Scientist: How does a nanobody grip a site made largely of beta strands, where exposed backbone and hydrophobic side chains lie beside a charged lysine? The target is a (2Fe-2S)-binding protein from Sphingobacteriales bacterium UPWRP_1, possibly just one domain of it.

Target: MDYNWVKIAGSLPEGKELIARNTVAQLLVQGKRLYLANFDGGYYAGDARCPHAGGAMDKGWLNEKGQIVCPLHRFCFNLETGQNTDGEGFSVQTYPIRQLPDGFYIGFPVRKWWFW

Starting nanobody: QVQLVESGGGSVQAGGSLRLSCAASGNTSGISVMGWFRQAPGKEREGVAALSTSTGETYYADSVKGRFTVSLDNAKNTVYLQMNSLKPEDTALYYCAAGQTVIILKSGLIFSEPYWGQGTQVTVSA

Predicted structure:
């Protein structure tokens, strides 16, 4: 999978977190609303729009299992896969976060020809 | 490349009003937030007000909430800051900012590589 990498933050001093551990922040990238989550030092991103009823995932929180919780109906989603963990069949699109020496990047899949 | 040009700064007595403008030119297609920061002498630059270009949501520092209003004219690519009930502590160099990405926290805003204007001085006398 080829990704278009977009910088979302510069480098941090050693020991500093981009966002507080076990929290969710709003992330806006080129007009796209996303959540950004820090679970125990790992960074995860995905679409802000909850697939169930359009709730704002970027205003949600993380539960004790490290799942993101939509505030509208409290559905939970796996941070890596975006799959609902409550037994429903819907998912949220996720995007990788990379930390490089100069900062943090989010990856979007390259969309070349599969939309003819 | 985005260029930002501020205008509307000046001197005013406490209780007065000013309206700042920031005209954006160049390739603005990737900008997701535009807004205003300020820096008073001896202080760090702080976010004053911002507006998401994608959602229309606005963000204000607690010190200016209810007194300042940020708005966007998409046709002119211009963000405004209406400043009412000005106080001496609002005296600062005001910067327009625009970014492709922003992280929005309770504690403020994080831009990766924002575009900045040159700044416009606002001075509020007692």
């Amino acid at each position: 999978m080829d990704y278009n990498w977009v910088k979302i933050a510069g480098s941090l001093p050693e020991g500093k977190e981009l966002i507080a551990r076990n929290t969710v922040a709003q992330l806006l990238v080129q007009g796209k609303r996303l959540y950004l989550a820090n679970f125990d030092g790992g960074y995860y991103a995905g679409d802000a729009r909850c697939p169930h009823a359009g709730g704002a995932m970027d205003k949600g929180w993380l539960n004790e299992k490290g799942q993101i919780v939509c505030p509208l109906h409290r559905f939970c989603f796996n941070l890596e896969t975006g799959q609902n963990t409550d037994g429903e069949g819907f998912s949220v699109q996720t995007y990788p976060i990379r930390q490089l020496p100069d900062g943090f990047y989010i990856g979007f899949p390259v969309r070349k020809w599969w939309f003819w | 490349q985005v260029q930002l040009v501020e205008s509307g700064g000046g001197s005013v007595q406490a209780g007065g009003s000013l309206r700042l403008s920031c005209a954006a030119s160049g390739n603005t297609s990737g900008i997701s937030v535009m807004g205003w920061f300020r820096q008073a002498p001896g202080k760090e630059r702080e976010g004053v007000a911002a507006l998401s270009t994608s959602t229309g949501e606005t963000y204000y520092a607690d010190s200016v909430k209810g007194r300042f209003t940020v708005s966007l004219d998409n046709a002119k690519n211009t963000v405004y800051l209406q400043m009412n009930s000005l106080k001496p502590e609002d005296t600062a160099l005001y910067y327009c900012a625009a970014g492709q990405t922003v992280i929005i926290l309770k504690s403020g805003l994080i831009f990766s590589e924002p575009y900045w204007g040159q700044g416009t001085q606002v001075t509020v006398s007692a």

Colleague: The structures and the effects on binding here are all computed, not measured. Numbering runs sequentially along each chain, without an antibody scheme. The nanobody's CDR3 lies along a target strand, with Gln100, Val102 and Ile104 making backbone hydrogen bonds to the target's Gln30, Leu28 and Gln26.

Scientist: In CDR3, Ser112 hydrogen-bonds to the backbone of the target's Lys7 and rests against Lys7, Ile8 and Ala9. What does Ser112Ala do?

Colleague: It ranks better and is carried forward. Alanine gives up the hydrogen bond but touches the same residues, so a small nonpolar group may suit this spot better than a hydroxyl.

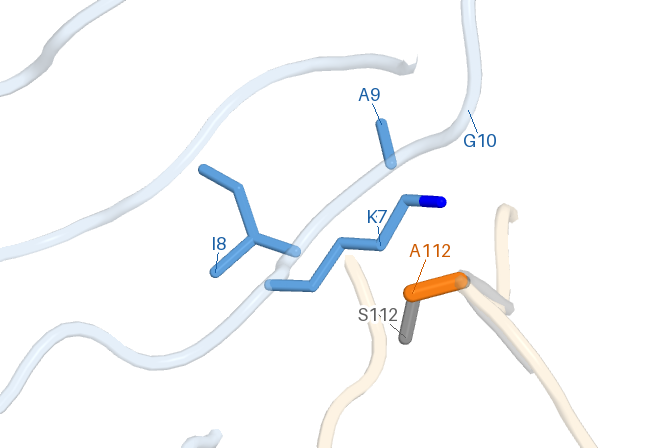
Ser112Ala beside the target's Lys7, Ile8, Ala9 and Gly10, with the old side chain gray, the new one orange and target residues blue. In every panel, a dashed line is a polar contact in that particular model; the text follows the consensus of the predictions, so the two can differ.

Scientist: What about Ser54Glu/Val102Leu? Ser54 in CDR2 only grazes the target's Gly31, while Val102 meets its Leu28 through both backbone and side chain.

Colleague: The pair outperforms in silico, and both are kept. Glu54 settles against Gly31, Leu102 retains the Leu28 contacts, and the binder's Ile103 now reaches the target's Ile8. Closer packing could explain it, but neither substitution can take the credit alone.

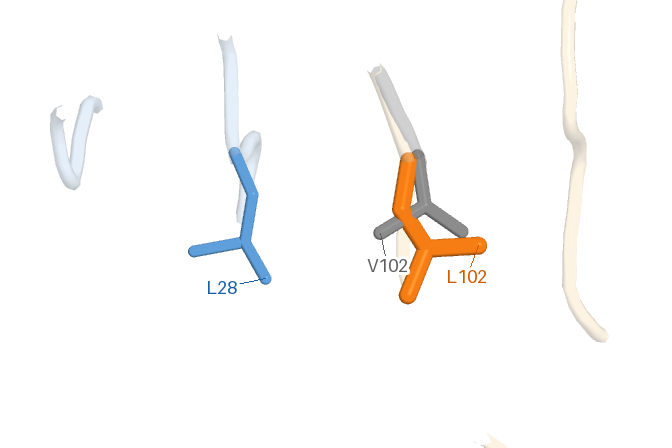
Val102Leu with the target's Leu28.

Scientist: Glu113 in CDR3 lies against the target's Lys7 and forms a salt bridge with it. How does Glu113Asp fare?

Colleague: It is predicted to be tolerated, with no clear gain, so Glu113 stays. Aspartate preserves the contact and the salt bridge, suggesting that either length of acid can reach the lysine.

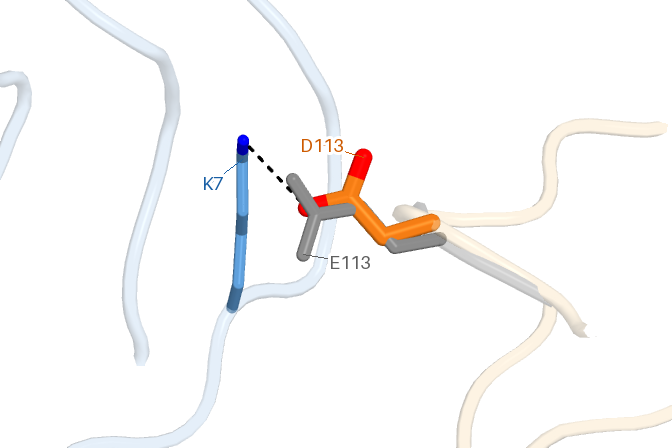
Glu113Asp with the target's Lys7.

Scientist: And Glu113Trp, putting an aromatic ring in place of that salt-bridging acid?

Colleague: That scores far below the best design so far and is dropped. Tryptophan hardly brushes Lys7 and cannot pair with its charge, which probably accounts for the loss, though bulk may contribute.

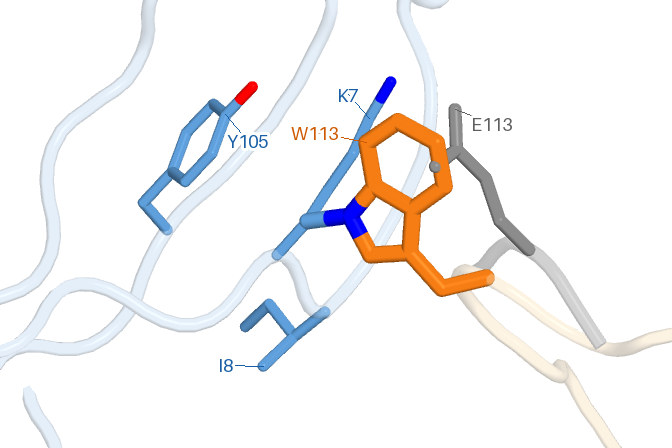
Glu113Trp near the target's Lys7, Ile8 and Tyr105.

Scientist: Leu102 has a backbone bond and side-chain contact with the target's Leu28. What happens with Leu102Gly?

Colleague: The design is much less likely to bind, by the model, so leucine stays. The backbone bond survives, but the packing goes. Elsewhere, the binder's Tyr59 leaves Leu28 and Gln100 loses some of its hold on the target's Gln30. New contacts from the binder's Ser52, Glu57 and Thr101 do not compensate. Glycine probably uncovers Leu28 and loosens the strand.

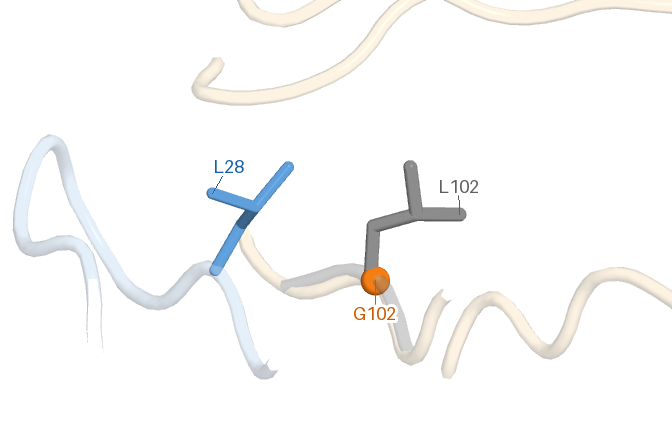
Leu102Gly with the target's Leu28.

Scientist: Val33 in CDR1 also touches the target's Leu28. What of Val33Arg?

Colleague: It ranks far worse and is set aside. Arginine still touches Leu28, and the binder's Ile103 picks up the target's Leu27, but Ser32, Ile103 and Ala112 lose their respective contacts with the target's Gln30, Ile8 and Lys7. A long, charged side chain beside a hydrophobic one may push the loops out of place.

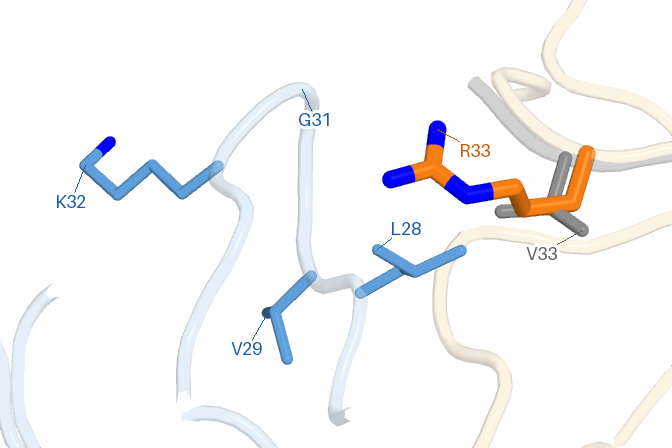
Val33Arg among the target's Leu28, Val29, Gly31 and Lys32.

Scientist: Phe111 in CDR3 makes no consistent contact with the target. What does Phe111Met do?

Colleague: It scores far above the best design so far and takes its place. Methionine makes no consistent contact either, and the binder's Ile104 even loses its contact with the target's Leu28. The contacts do not explain the gain; an effect on the loop's shape is one possibility.

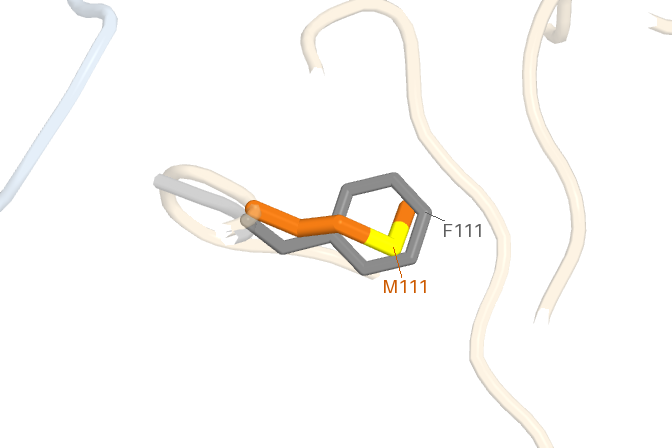
Phe111Met, with no target residue close enough to be drawn.

Scientist: With Met111 in place, Glu113 still pairs with the target's Lys7. How does Glu113Asp do here?

Colleague: The ranking is about the same, and glutamate is retained. The salt bridge persists, and the binder's Ala112 picks up the target's Ala9 without evident benefit. Charge again seems to matter more than length.

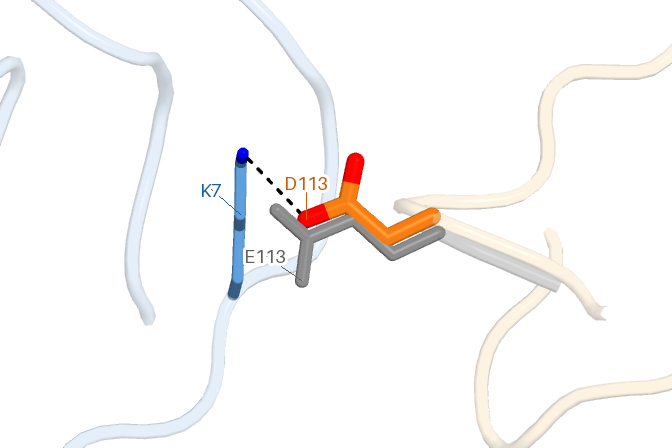
Glu113Asp beside the target's Lys7.

Scientist: Consider Ile104Tyr/Glu113Trp. Ile104 bonds to the backbone of the target's Gln26 and leans on that residue, while Glu113 holds the salt bridge.

Colleague: Together they are predicted to be very damaging, and neither is kept. Tyr104 maintains the Gln26 contacts and Ala112 reaches the target's Ala9. Trp113 touches Lys7, but without a salt bridge. Since tryptophan alone did badly earlier, it may be enough to explain this, leaving tyrosine's effect unknown.

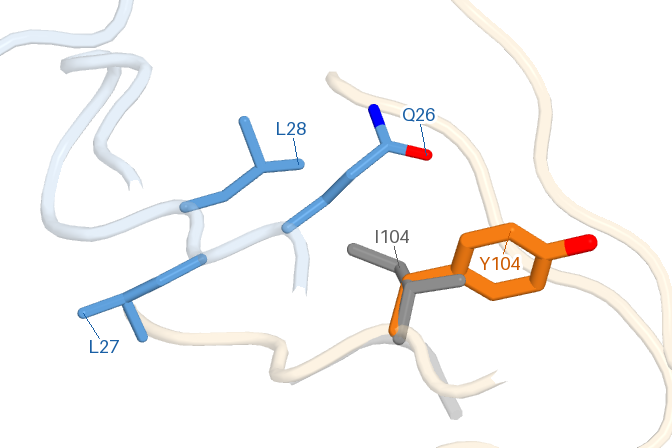
Ile104Tyr along the target's Gln26, Leu27 and Leu28.

Scientist: Ser32 in CDR1 rests against the target's Gln30. What comes of Ser32Lys?

Colleague: It scores about level, so serine stays. Lysine touches both Gln30 and Gly31, while the binder's Val33 loses the target's Leu28. The changes may offset each other, or this edge may contribute little.

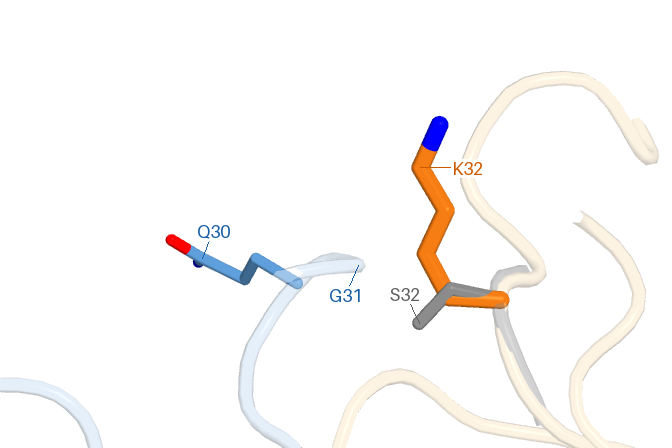
Ser32Lys with the target's Gln30 and Gly31.

Scientist: How about Ile104Val/Glu113Asp, shortening the residues that meet the target's Gln26 and Lys7?

Colleague: The model finds it about as likely to bind, and the best design so far stands. The backbone bond, packing and salt bridge all remain, so the shorter side chains appear sufficient.

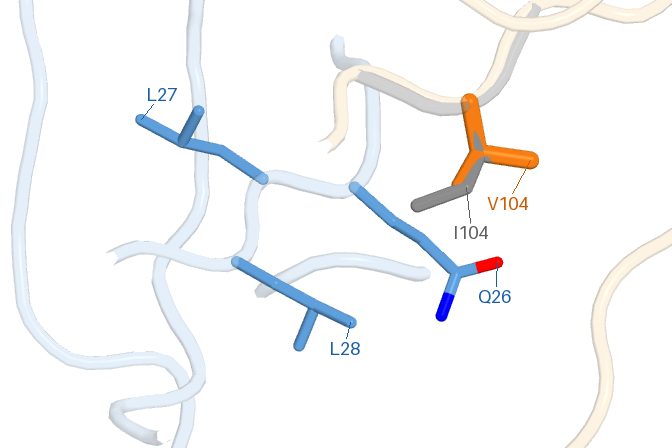
Ile104Val along the target's Gln26, Leu27 and Leu28.

Scientist: And Ile104Val alone, at that contact with the target's Gln26?

Colleague: It performs much the same in silico and is not adopted. Valine keeps both interactions with Gln26. Both residues are beta-branched and suit a strand, so isoleucine's extra carbon probably adds little.

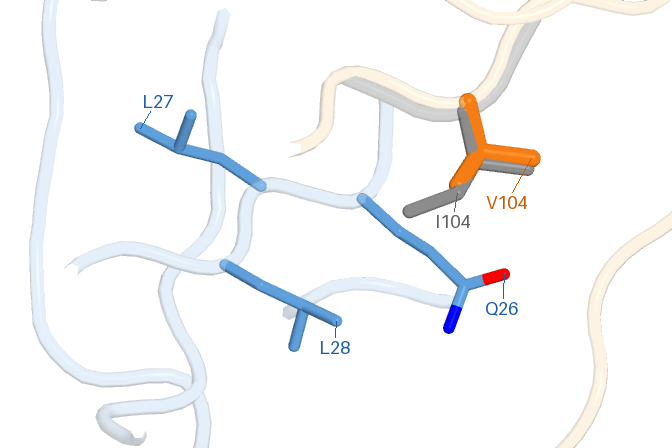
Ile104Val beside the target's Gln26, Leu27 and Leu28.

Scientist: Tyr59, by CDR2, lies against the target's Leu28. What is the effect of Tyr59Phe?

Colleague: The prediction is neutral, and tyrosine remains. Phenylalanine meets Leu28 too, which suggests that the ring makes the contact and the hydroxyl is dispensable.

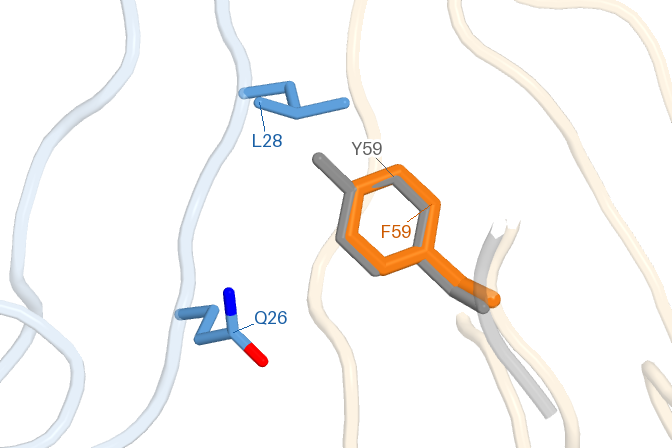
Tyr59Phe near the target's Gln26 and Leu28.

Scientist: Leu102 still covers the target's Leu28 and bonds to its backbone. How does Leu102Gly fare alongside Met111?

Colleague: It underperforms badly in silico and is discarded. Again the backbone bond remains without the packing. The binder's Ser32, Tyr59 and Ala112 gain contacts with the target's Gln30, Gln26 and Ala9, respectively, yet these apparently cannot replace the leucine.

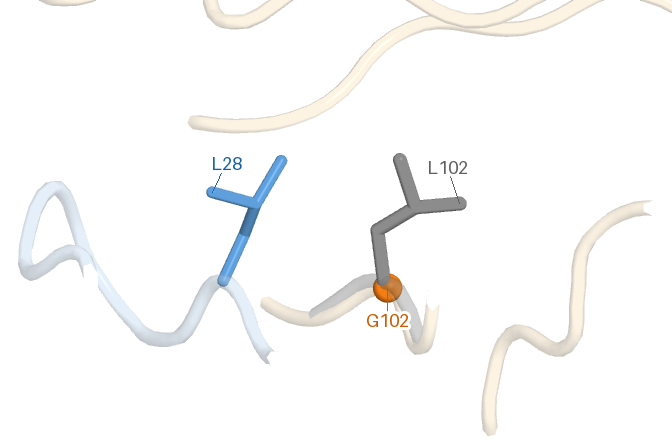
Leu102Gly beside the target's Leu28.

Scientist: The binder's Glu54 sits against the target's Gly31. What does Glu54Gly do?

Colleague: It ranks neither better nor worse, so glutamate stays. Glycine has no lasting target contact, which suggests that touching Gly31 matters little in this design.

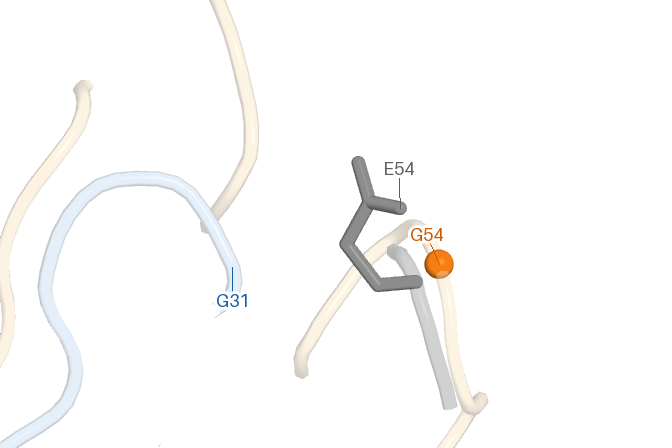
Glu54Gly near the target's Gly31.

Scientist: Which design comes out best overall?

Colleague: The one carrying Ser54Glu/Val102Leu/Phe111Met/Ser112Ala. It ranks far better than the start and its interface is confidently predicted, though real binding is unknown.

Final nanobody: QVQLVESGGGSVQAGGSLRLSCAASGNTSGISVMGWFRQAPGKEREGVAALSTETGETYYADSVKGRFTVSLDNAKNTVYLQMNSLKPEDTALYYCAAGQTLIILKSGLIMAEPYWGQGTQVTVSA

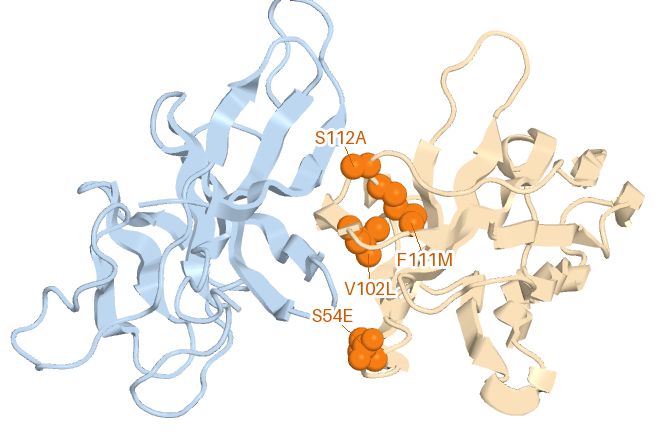
The whole final complex, with the target pale blue, the binder pale orange and the side chains that differ from the start as orange spheres.

Scientist: So what does this target want from a binder?

Colleague: The predictions favor a CDR3 strand whose positions 100, 102 and 104 pair with the backbone of the target's Gln30, Leu28 and Gln26. Between and beside them, the binder's Thr101, Ile103 and Leu105 cover the target's Ile8, Val29, Leu18, Leu36 and Ile19, although those binder positions were never varied.

Around the target's Leu28, the model favors leucine at binder position 102 and valine at 33, with either tyrosine or phenylalanine at 59. It accepts isoleucine or valine at 104. Near the target's Lys7, it prefers alanine to serine at 112 and an acid at 113, and it favors methionine over phenylalanine at 111 for unclear reasons. Positions 32 and 54 look permissive. The substitutions it warns against are glycine at 102, arginine at 33 and tryptophan at 113.